Client: How does a nanobody grip a surface where acidic side chains surround a patch of methionine and phenylalanine? My target is a cytochrome c from Myxococcota, possibly just one domain of it.

The target sequence is MKIWSVLVAFALAGCTGASSTGITEKPCPTDSTLTYASFGQSFIQDNCLECHAHERPILSTQAQVKANASSILEEAVYTDAMPEKGSMSLAEREMLGEWLSCGAP

The starting nanobody is EVQLVESGGGLVQAGGSLRLSCAASGRTESIAFMGWFRQAPGKERTFVARIFWDSGKTYYADSVKGRFTISRDNAKNTVYLQMNSLKPEDTAIYYCAAELRRARYNFQLYWGQGTQVTVSS

Here is the predicted structure of the unmutated complex.
């Protein structure tokens, strides 16, 4: 089975160590406006799909993002382990976190 | 809170270009991103483009990639949308949007009044 341990799996490509971003788990805000159509699709496409269109976890669809939300939170929101190449700002990670906390609607 | 004022809309023939501007005023230090959405008659408001304020990183809807360019002037708290190769399908009210961080690490979306863009064939 090629299933990663969900919460603490580091990518096999190996960062030199993920650092905390300072973002912590938060409940979905009742007035959140973030959706896959308005935010998530373009965000995932531009930040994740160079690799994750063909490497596990596959994130090409909204359903795949929902299924992997906990790993995305750990690797790209609570820490900076992902993306391995390029960069995401604190504001980008916070917004990704909000969207995912709401169930990636 | 912020106030957002759009300008630059109008009537243009297919294949033409327009440049939209949106100036933000008020509590602008909390802006996470600014961007543009559009709403065609009888349709939902849909995402067009956004630019993150701290990094300058841009995101686009697939339908406008390669034709539209979002940019910013942080000193003027202004975002721009350069729209090239316009098609009749781009006809809509274009709304400026700003996402602001609230004090408790939540975000609030603010809207401008909208500016009409009409692309005639």
């Amino acid at each position: 089975m090629k299933i990663w341990s969900v919460l603490v799996a580091f990518a096999l490509a190996g960062c030199t160590g993920a650092s905390s971003t300072g973002i912590t788990e938060k409940p979905c805000p009742t007035d959140s406006t973030l959706t896959y159509a308005s935010f998530g699709q373009s965000f995932i496409q531009d930040n994740c799909l160079e690799c994750h269109a063909h490497e596990r976890p596959i994130l090409s669809t909204q359903a795949q993002v929902k299924a992997n939300a906990s790993s995305i939170l750990e690797e790209a929101v609570y820490t900076d382990a992902m993306p391995e190449k390029g960069s995401m700002s604190l504001a980008e990670r916070e917004m990704l976190g909000e969207w995912l906390s709401c169930g990636a609607p | 809170e912020v106030q957002l004022v759009e300008s630059g809309g109008g009537l243009v023939q297919a294949g033409g270009s327009l440049r939209l501007s949106c100036a933000a005023s008020g509590r602008t230090e909390s802006i996470a991103f600014m961007g543009w959405f559009r709403q065609a008659p009888g349709k939902e408001r849909t995402f067009v483009a956004r630019i993150f304020w701290d990094s300058g990183k841009t995101y686009y809807a697939d339908s406008v990639k390669g034709r539209f360019t979002i940019s910013r002037d942080n000193a003027k708290n202004t975002v721009y949308l350069q729209m090239n190769s316009l098609k009749p399908e781009d006809t809509a009210i274009y709304y400026c949007a700003a996402e602001l961080r609230r004090a408790r690490y939540n975000f609030q979306l603010y809207w401008g009044q909208g500016t009409q863009v009409t692309v005639s064939s």

Consultant: It has to cover the nonpolar patch while giving polar groups partners for the water they lose. Every structure and binding change here is a computational prediction, not an observation. Numbering is sequential along each chain, rather than by antibody convention.

Initially, nanobody F33, F52, E99 and F107 gather around target M95. Nanobody K57, K65, R101 and R102 form salt bridges with target E92, D46, E94 and D31, respectively.

Client: What does K57Y do in CDR2?

Consultant: Predicted binding is far weaker. Lysine pairs with target E92 and hydrogen-bonds to N47 and the S87 backbone. Tyrosine removes the charge and may be too bulky here, but the candidate has no reliable modelled placement to confirm that.

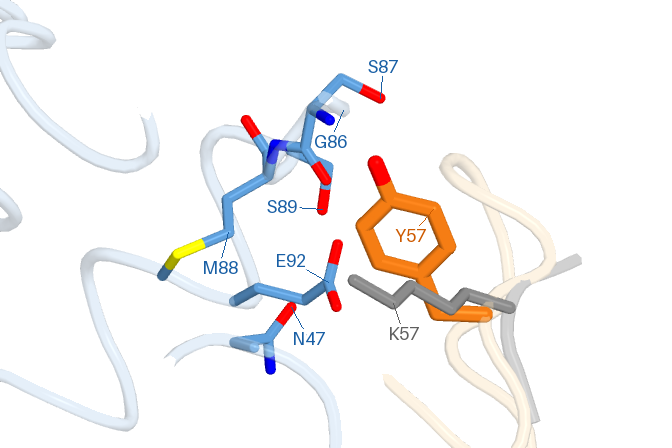
K57Y is overlaid on the earlier pose near target N47, S87 and E92, with the old side chain gray, the new orange and target residues blue. Only one of the repeated predictions is pictured each time, with dashes for its possible hydrogen bonds; the discussion ignores those that don't recur across predictions.

Client: And R50Q, Y105G and L109F together?

Consultant: That candidate ranks far lower. In the baseline, CDR2's R50 hydrogen-bonds to the target's S38 backbone and lies against F39, while CDR3's Y105 and L109 meet target K26 and T33. The new arrangement is uncertain, and no single mutation can be blamed.

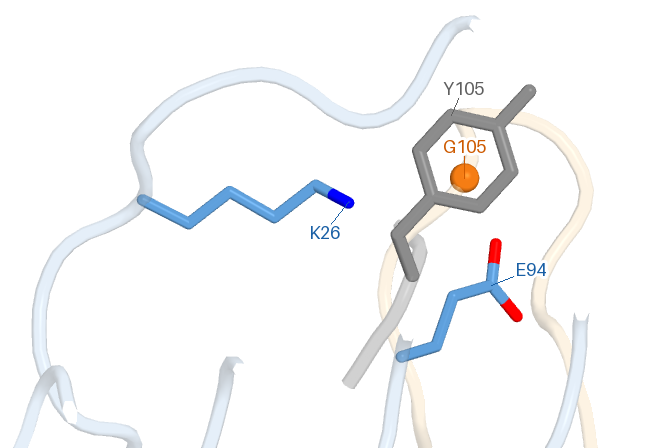
Y105G is shown with target K26 and E94.

Client: What about K57N with R102Y?

Consultant: Predicted affinity is essentially unchanged, so the baseline stays. Asparagine replaces the salt bridge to target E92 with a hydrogen bond, while CDR3's Y102 loses the pairing with target D31. Either those charges are dispensable or the effects cancel.

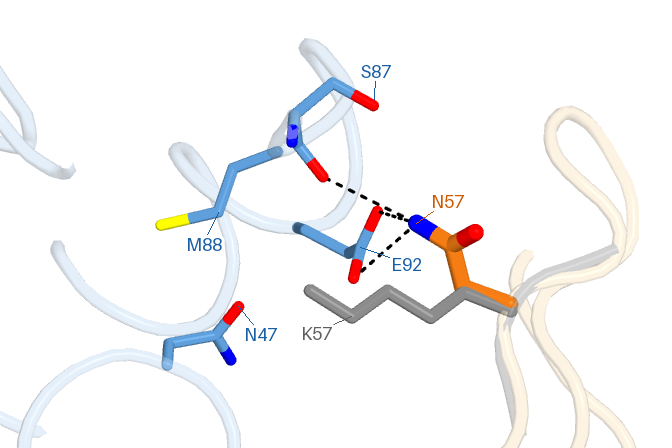
K57N appears beside target N47, S87 and E92.

Client: And Y105G alone?

Consultant: It is predicted to stabilize the complex and enters the baseline. Tyrosine rests against target K26, whereas glycine makes no lasting contact. The contacts don't explain the gain, though added flexibility might let CDR3 settle more comfortably.

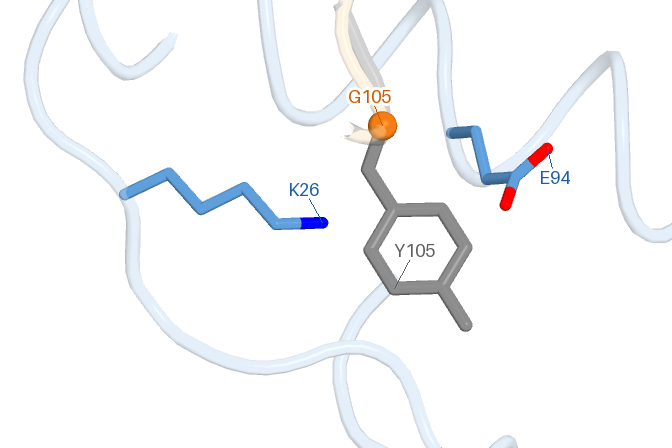
Y105G is drawn near target K26 and E94.

Client: How do F33V, N106S and L109E fare?

Consultant: Predicted affinity rises, and all three carry forward. The smaller V33 in CDR1 still touches target M95, and S106 in CDR3 still meets target P29. E109 adds a hydrogen bond to target T33, and nanobody D54 gains one to the target's A91 backbone. These bonds plausibly help, but the mutations' contributions can't be separated.

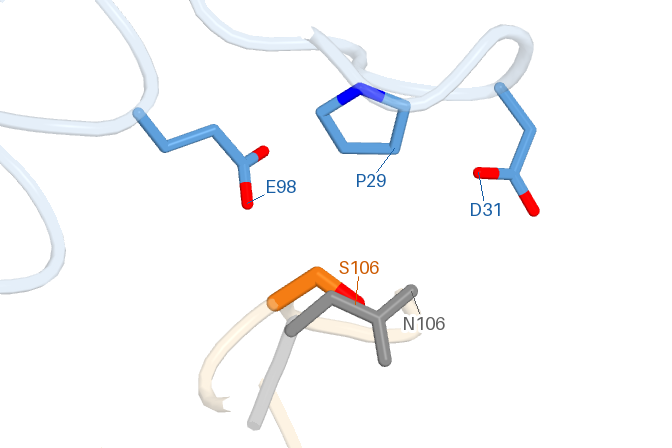
N106S is shown with target P29, D31 and E98.

Client: What follows from W53G, K57R and G105Y?

Consultant: The candidate ranks about level, leaving the baseline in place. Nanobody position 53 has no persistent contact either way. Arginine keeps lysine's links to target N47 and E92 and reaches the S87 backbone. The restored tyrosine lies against target I23 and K26, while nanobody R50 leaves target F39. Gains and losses may balance.

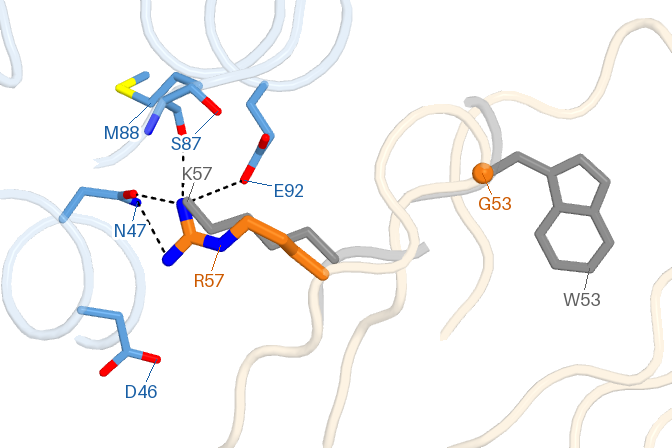
K57R and W53G appear with target N47, S87 and E92.

Client: Suppose CDR3 takes R101E and R102E?

Consultant: The pair is predicted to destabilize the complex. The salt bridges to target E94 and D31 disappear, and the nanobody shifts, with its R50 losing target S38 and F39 and its D54 losing target S89. New contacts elsewhere apparently don't compensate. Repulsion between acids is a likely cause.

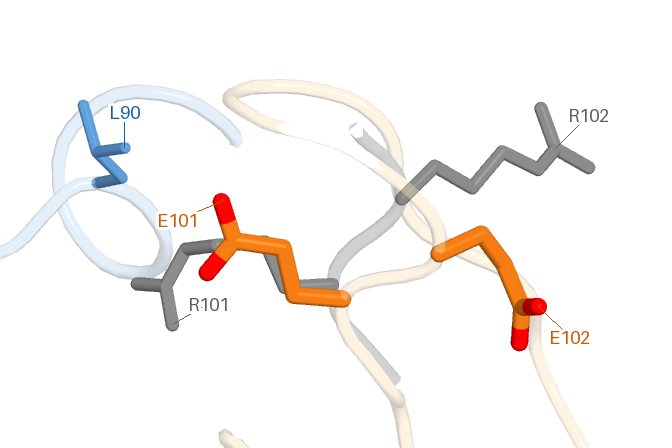
R101E and R102E are shown near target L90, with the old binder overlaid on the new pose.

Client: What does D54P do?

Consultant: Predicted affinity falls sharply. This CDR2 aspartate hydrogen-bonds to target S89 and the A91 backbone. Proline's side chain can do neither and may distort the loop, although no dependable pose emerges to show it.

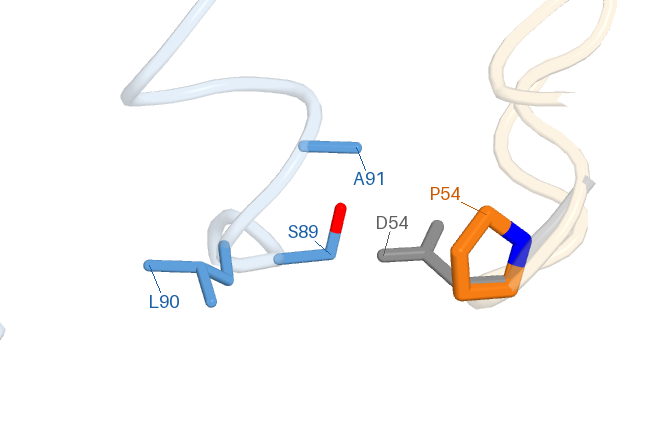
D54P is overlaid on the earlier pose beside target S89, L90 and A91.

Client: And K57R with E99F?

Consultant: Predicted binding is stronger, making this the baseline. Arginine retains target N47 and E92 and adds hydrogen bonds to the D46 and S87 backbones. In CDR3, F99 covers target L34 as well as M95, replacing an acid that starts out near target E98. That seems a better match for a nonpolar patch, but neither mutation is tested alone.

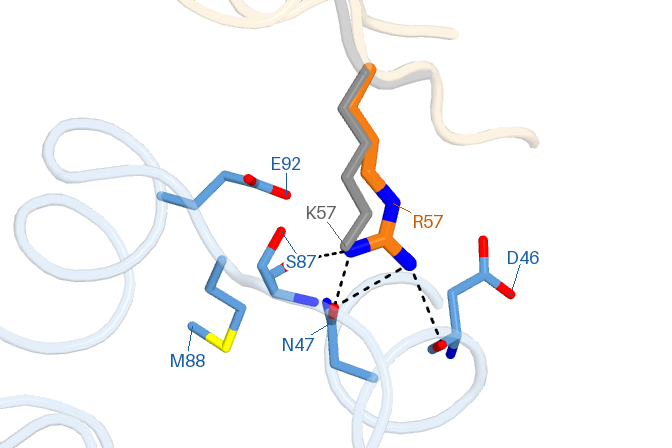
K57R is drawn with target D46, N47, S87 and E92.

Client: How about R57M and F107G?

Consultant: They rank far lower, with no trustworthy placement. Methionine cannot reproduce arginine's polar network around target E92. Glycine deletes the CDR3 ring that lies against target E94 and M95. Either loss could matter.

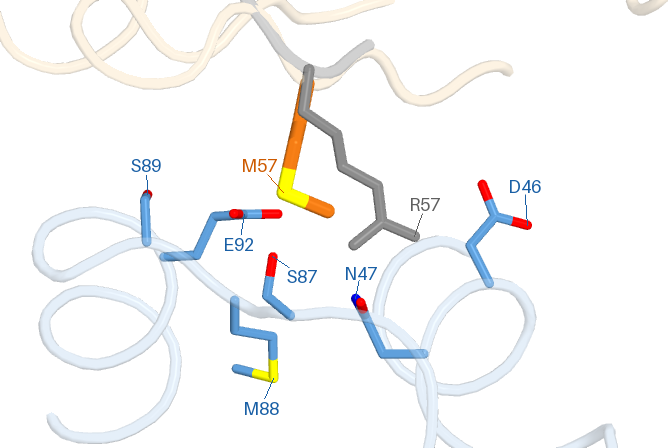
R57M is overlaid on the earlier pose near target D46, N47, S87 and E92.

Client: What of F107I with Q108N?

Consultant: Predicted binding is much weaker. Isoleucine keeps the backbone hydrogen bond to target E98 and leans on that residue, but gives up E94 and M95. Nanobody position 108 only grazes target D31 before and after, so the missing ring is the likelier cause, though unproven.

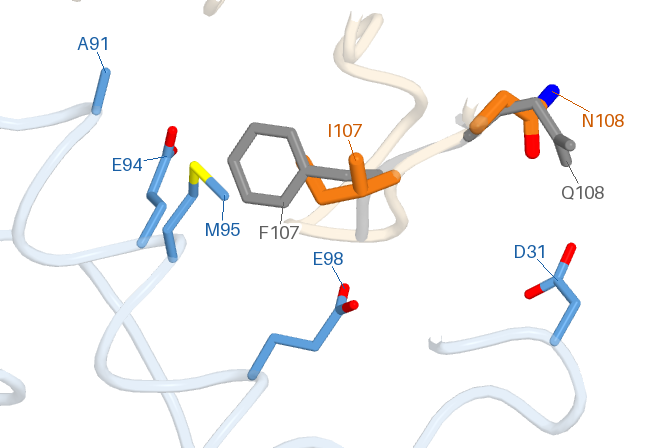
F107I and Q108N appear with target D31, E94, M95 and E98.

Client: And D54Q, Y59I and R104W?

Consultant: Together they are predicted to destabilize the complex greatly. Q54 loses the hydrogen bonds to target S89 and A91. I59 in CDR2 stays against target F43 and D46 but lacks tyrosine's bonds to N47 and E92. Nanobody position 104 merely brushes target K26 either way. The loss of CDR2's polar contacts probably matters most.

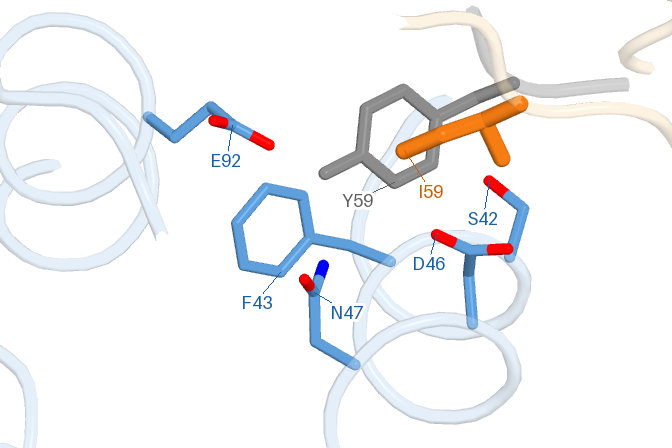
Y59I is shown among target F43, D46, N47 and E92.

Client: What happens with D54Y, R57L and S106M?

Consultant: Predicted affinity falls steeply, and the bound arrangement is unresolved. The mutations remove the aspartate that engages target S89 and A91 and the arginine that pairs with target E92, while adding bulk beside target P29. Their separate effects are unknown.

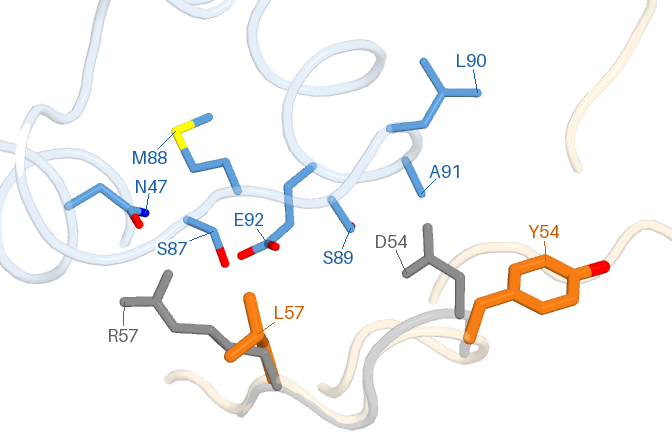
R57L and D54Y are overlaid on the earlier pose near target S89, A91 and E92.

Client: And W53L with R57N?

Consultant: This candidate ranks higher and becomes the baseline. Asparagine hydrogen-bonds to target E92, giving up the salt bridge and the bonds to D46, N47 and S87. Like tryptophan, L53 has no sustained target contact. Nanobody R101 settles against target E94, while nanobody F37 leaves target S38. These contacts don't readily explain the improvement.

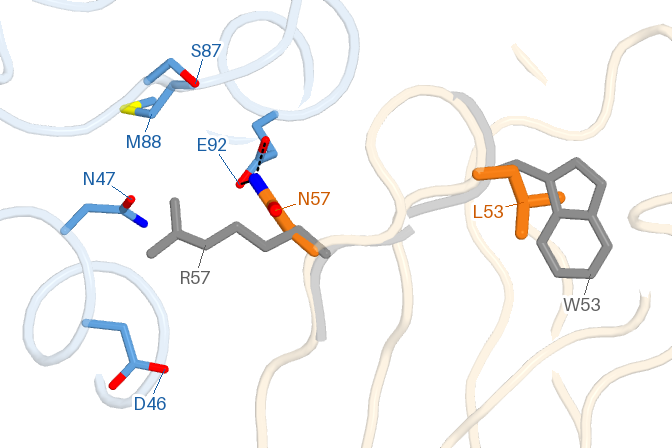
R57N and W53L are drawn with target D46, N47, S87 and E92.

Client: How do F52Y, R102K and R104K compare?

Consultant: Predicted binding is far weaker. Y52 in CDR2 retains target A91, E92 and M95 but loses F43. K102 preserves the salt bridge to target D31, while K104 only skims target K26, where arginine rests against it. A hydroxyl may be unwelcome in the nonpolar patch, but the lysines could contribute too.

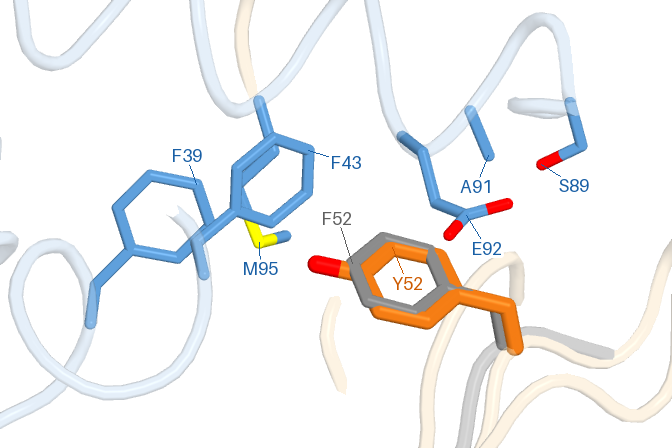
F52Y appears among target F43, A91, E92 and M95.

Client: What about N57V?

Consultant: Predicted affinity falls. Valine still touches target E92 but cannot hydrogen-bond to it, and nanobody F52 loses target F43. Covering a carboxylate without offering a polar partner is probably costly.

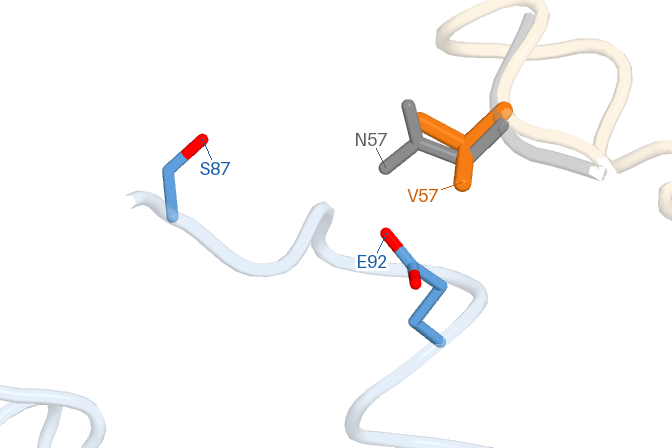
N57V is shown beside target S87 and E92.

Client: Which design is best overall?

Consultant: The one carrying F33V, W53L, K57N, E99F, Y105G, N106S and L109E, whose predicted binding is far stronger than the starting nanobody's.

Its sequence is EVQLVESGGGLVQAGGSLRLSCAASGRTESIAVMGWFRQAPGKERTFVARIFLDSGNTYYADSVKGRFTISRDNAKNTVYLQMNSLKPEDTAIYYCAAFLRRARGSFQEYWGQGTQVTVSS

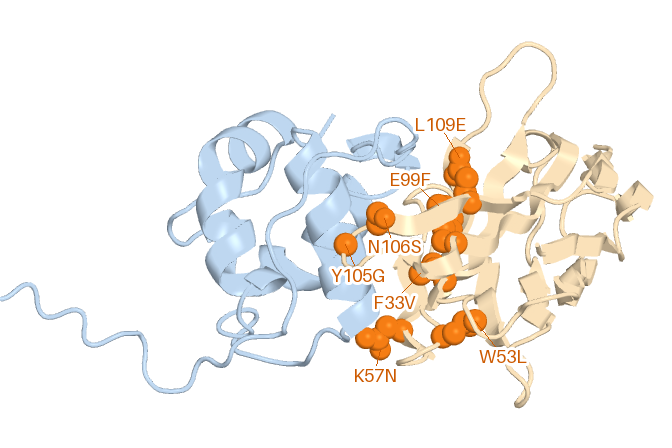
The final complex shows the target in pale blue and the nanobody in pale orange, with side chains that differ from the start as orange spheres.

Client: So what does this target want from a binder?

Consultant: The predictions favor nonpolar cover for target M95, supplied by nanobody V33 and the rings of F52, F99 and F107. Around that core they favor polar partners: D54 for target S89 and A91, Y59 for target N47 and E92, R50 for the target's S38 backbone, and E109 for target T33. Nanobody position 57 suits asparagine, lysine or arginine facing target E92, so a charge seems optional there. R101 and R102 complement target E94 and D31, and glycine is favored at nanobody position 105.

They disfavor tyrosine or nonpolar side chains at 57, proline at 54, and acids at 101 and 102 together. Replacing F52, Y59 or F107 also looks risky, although that evidence comes only from combined mutations.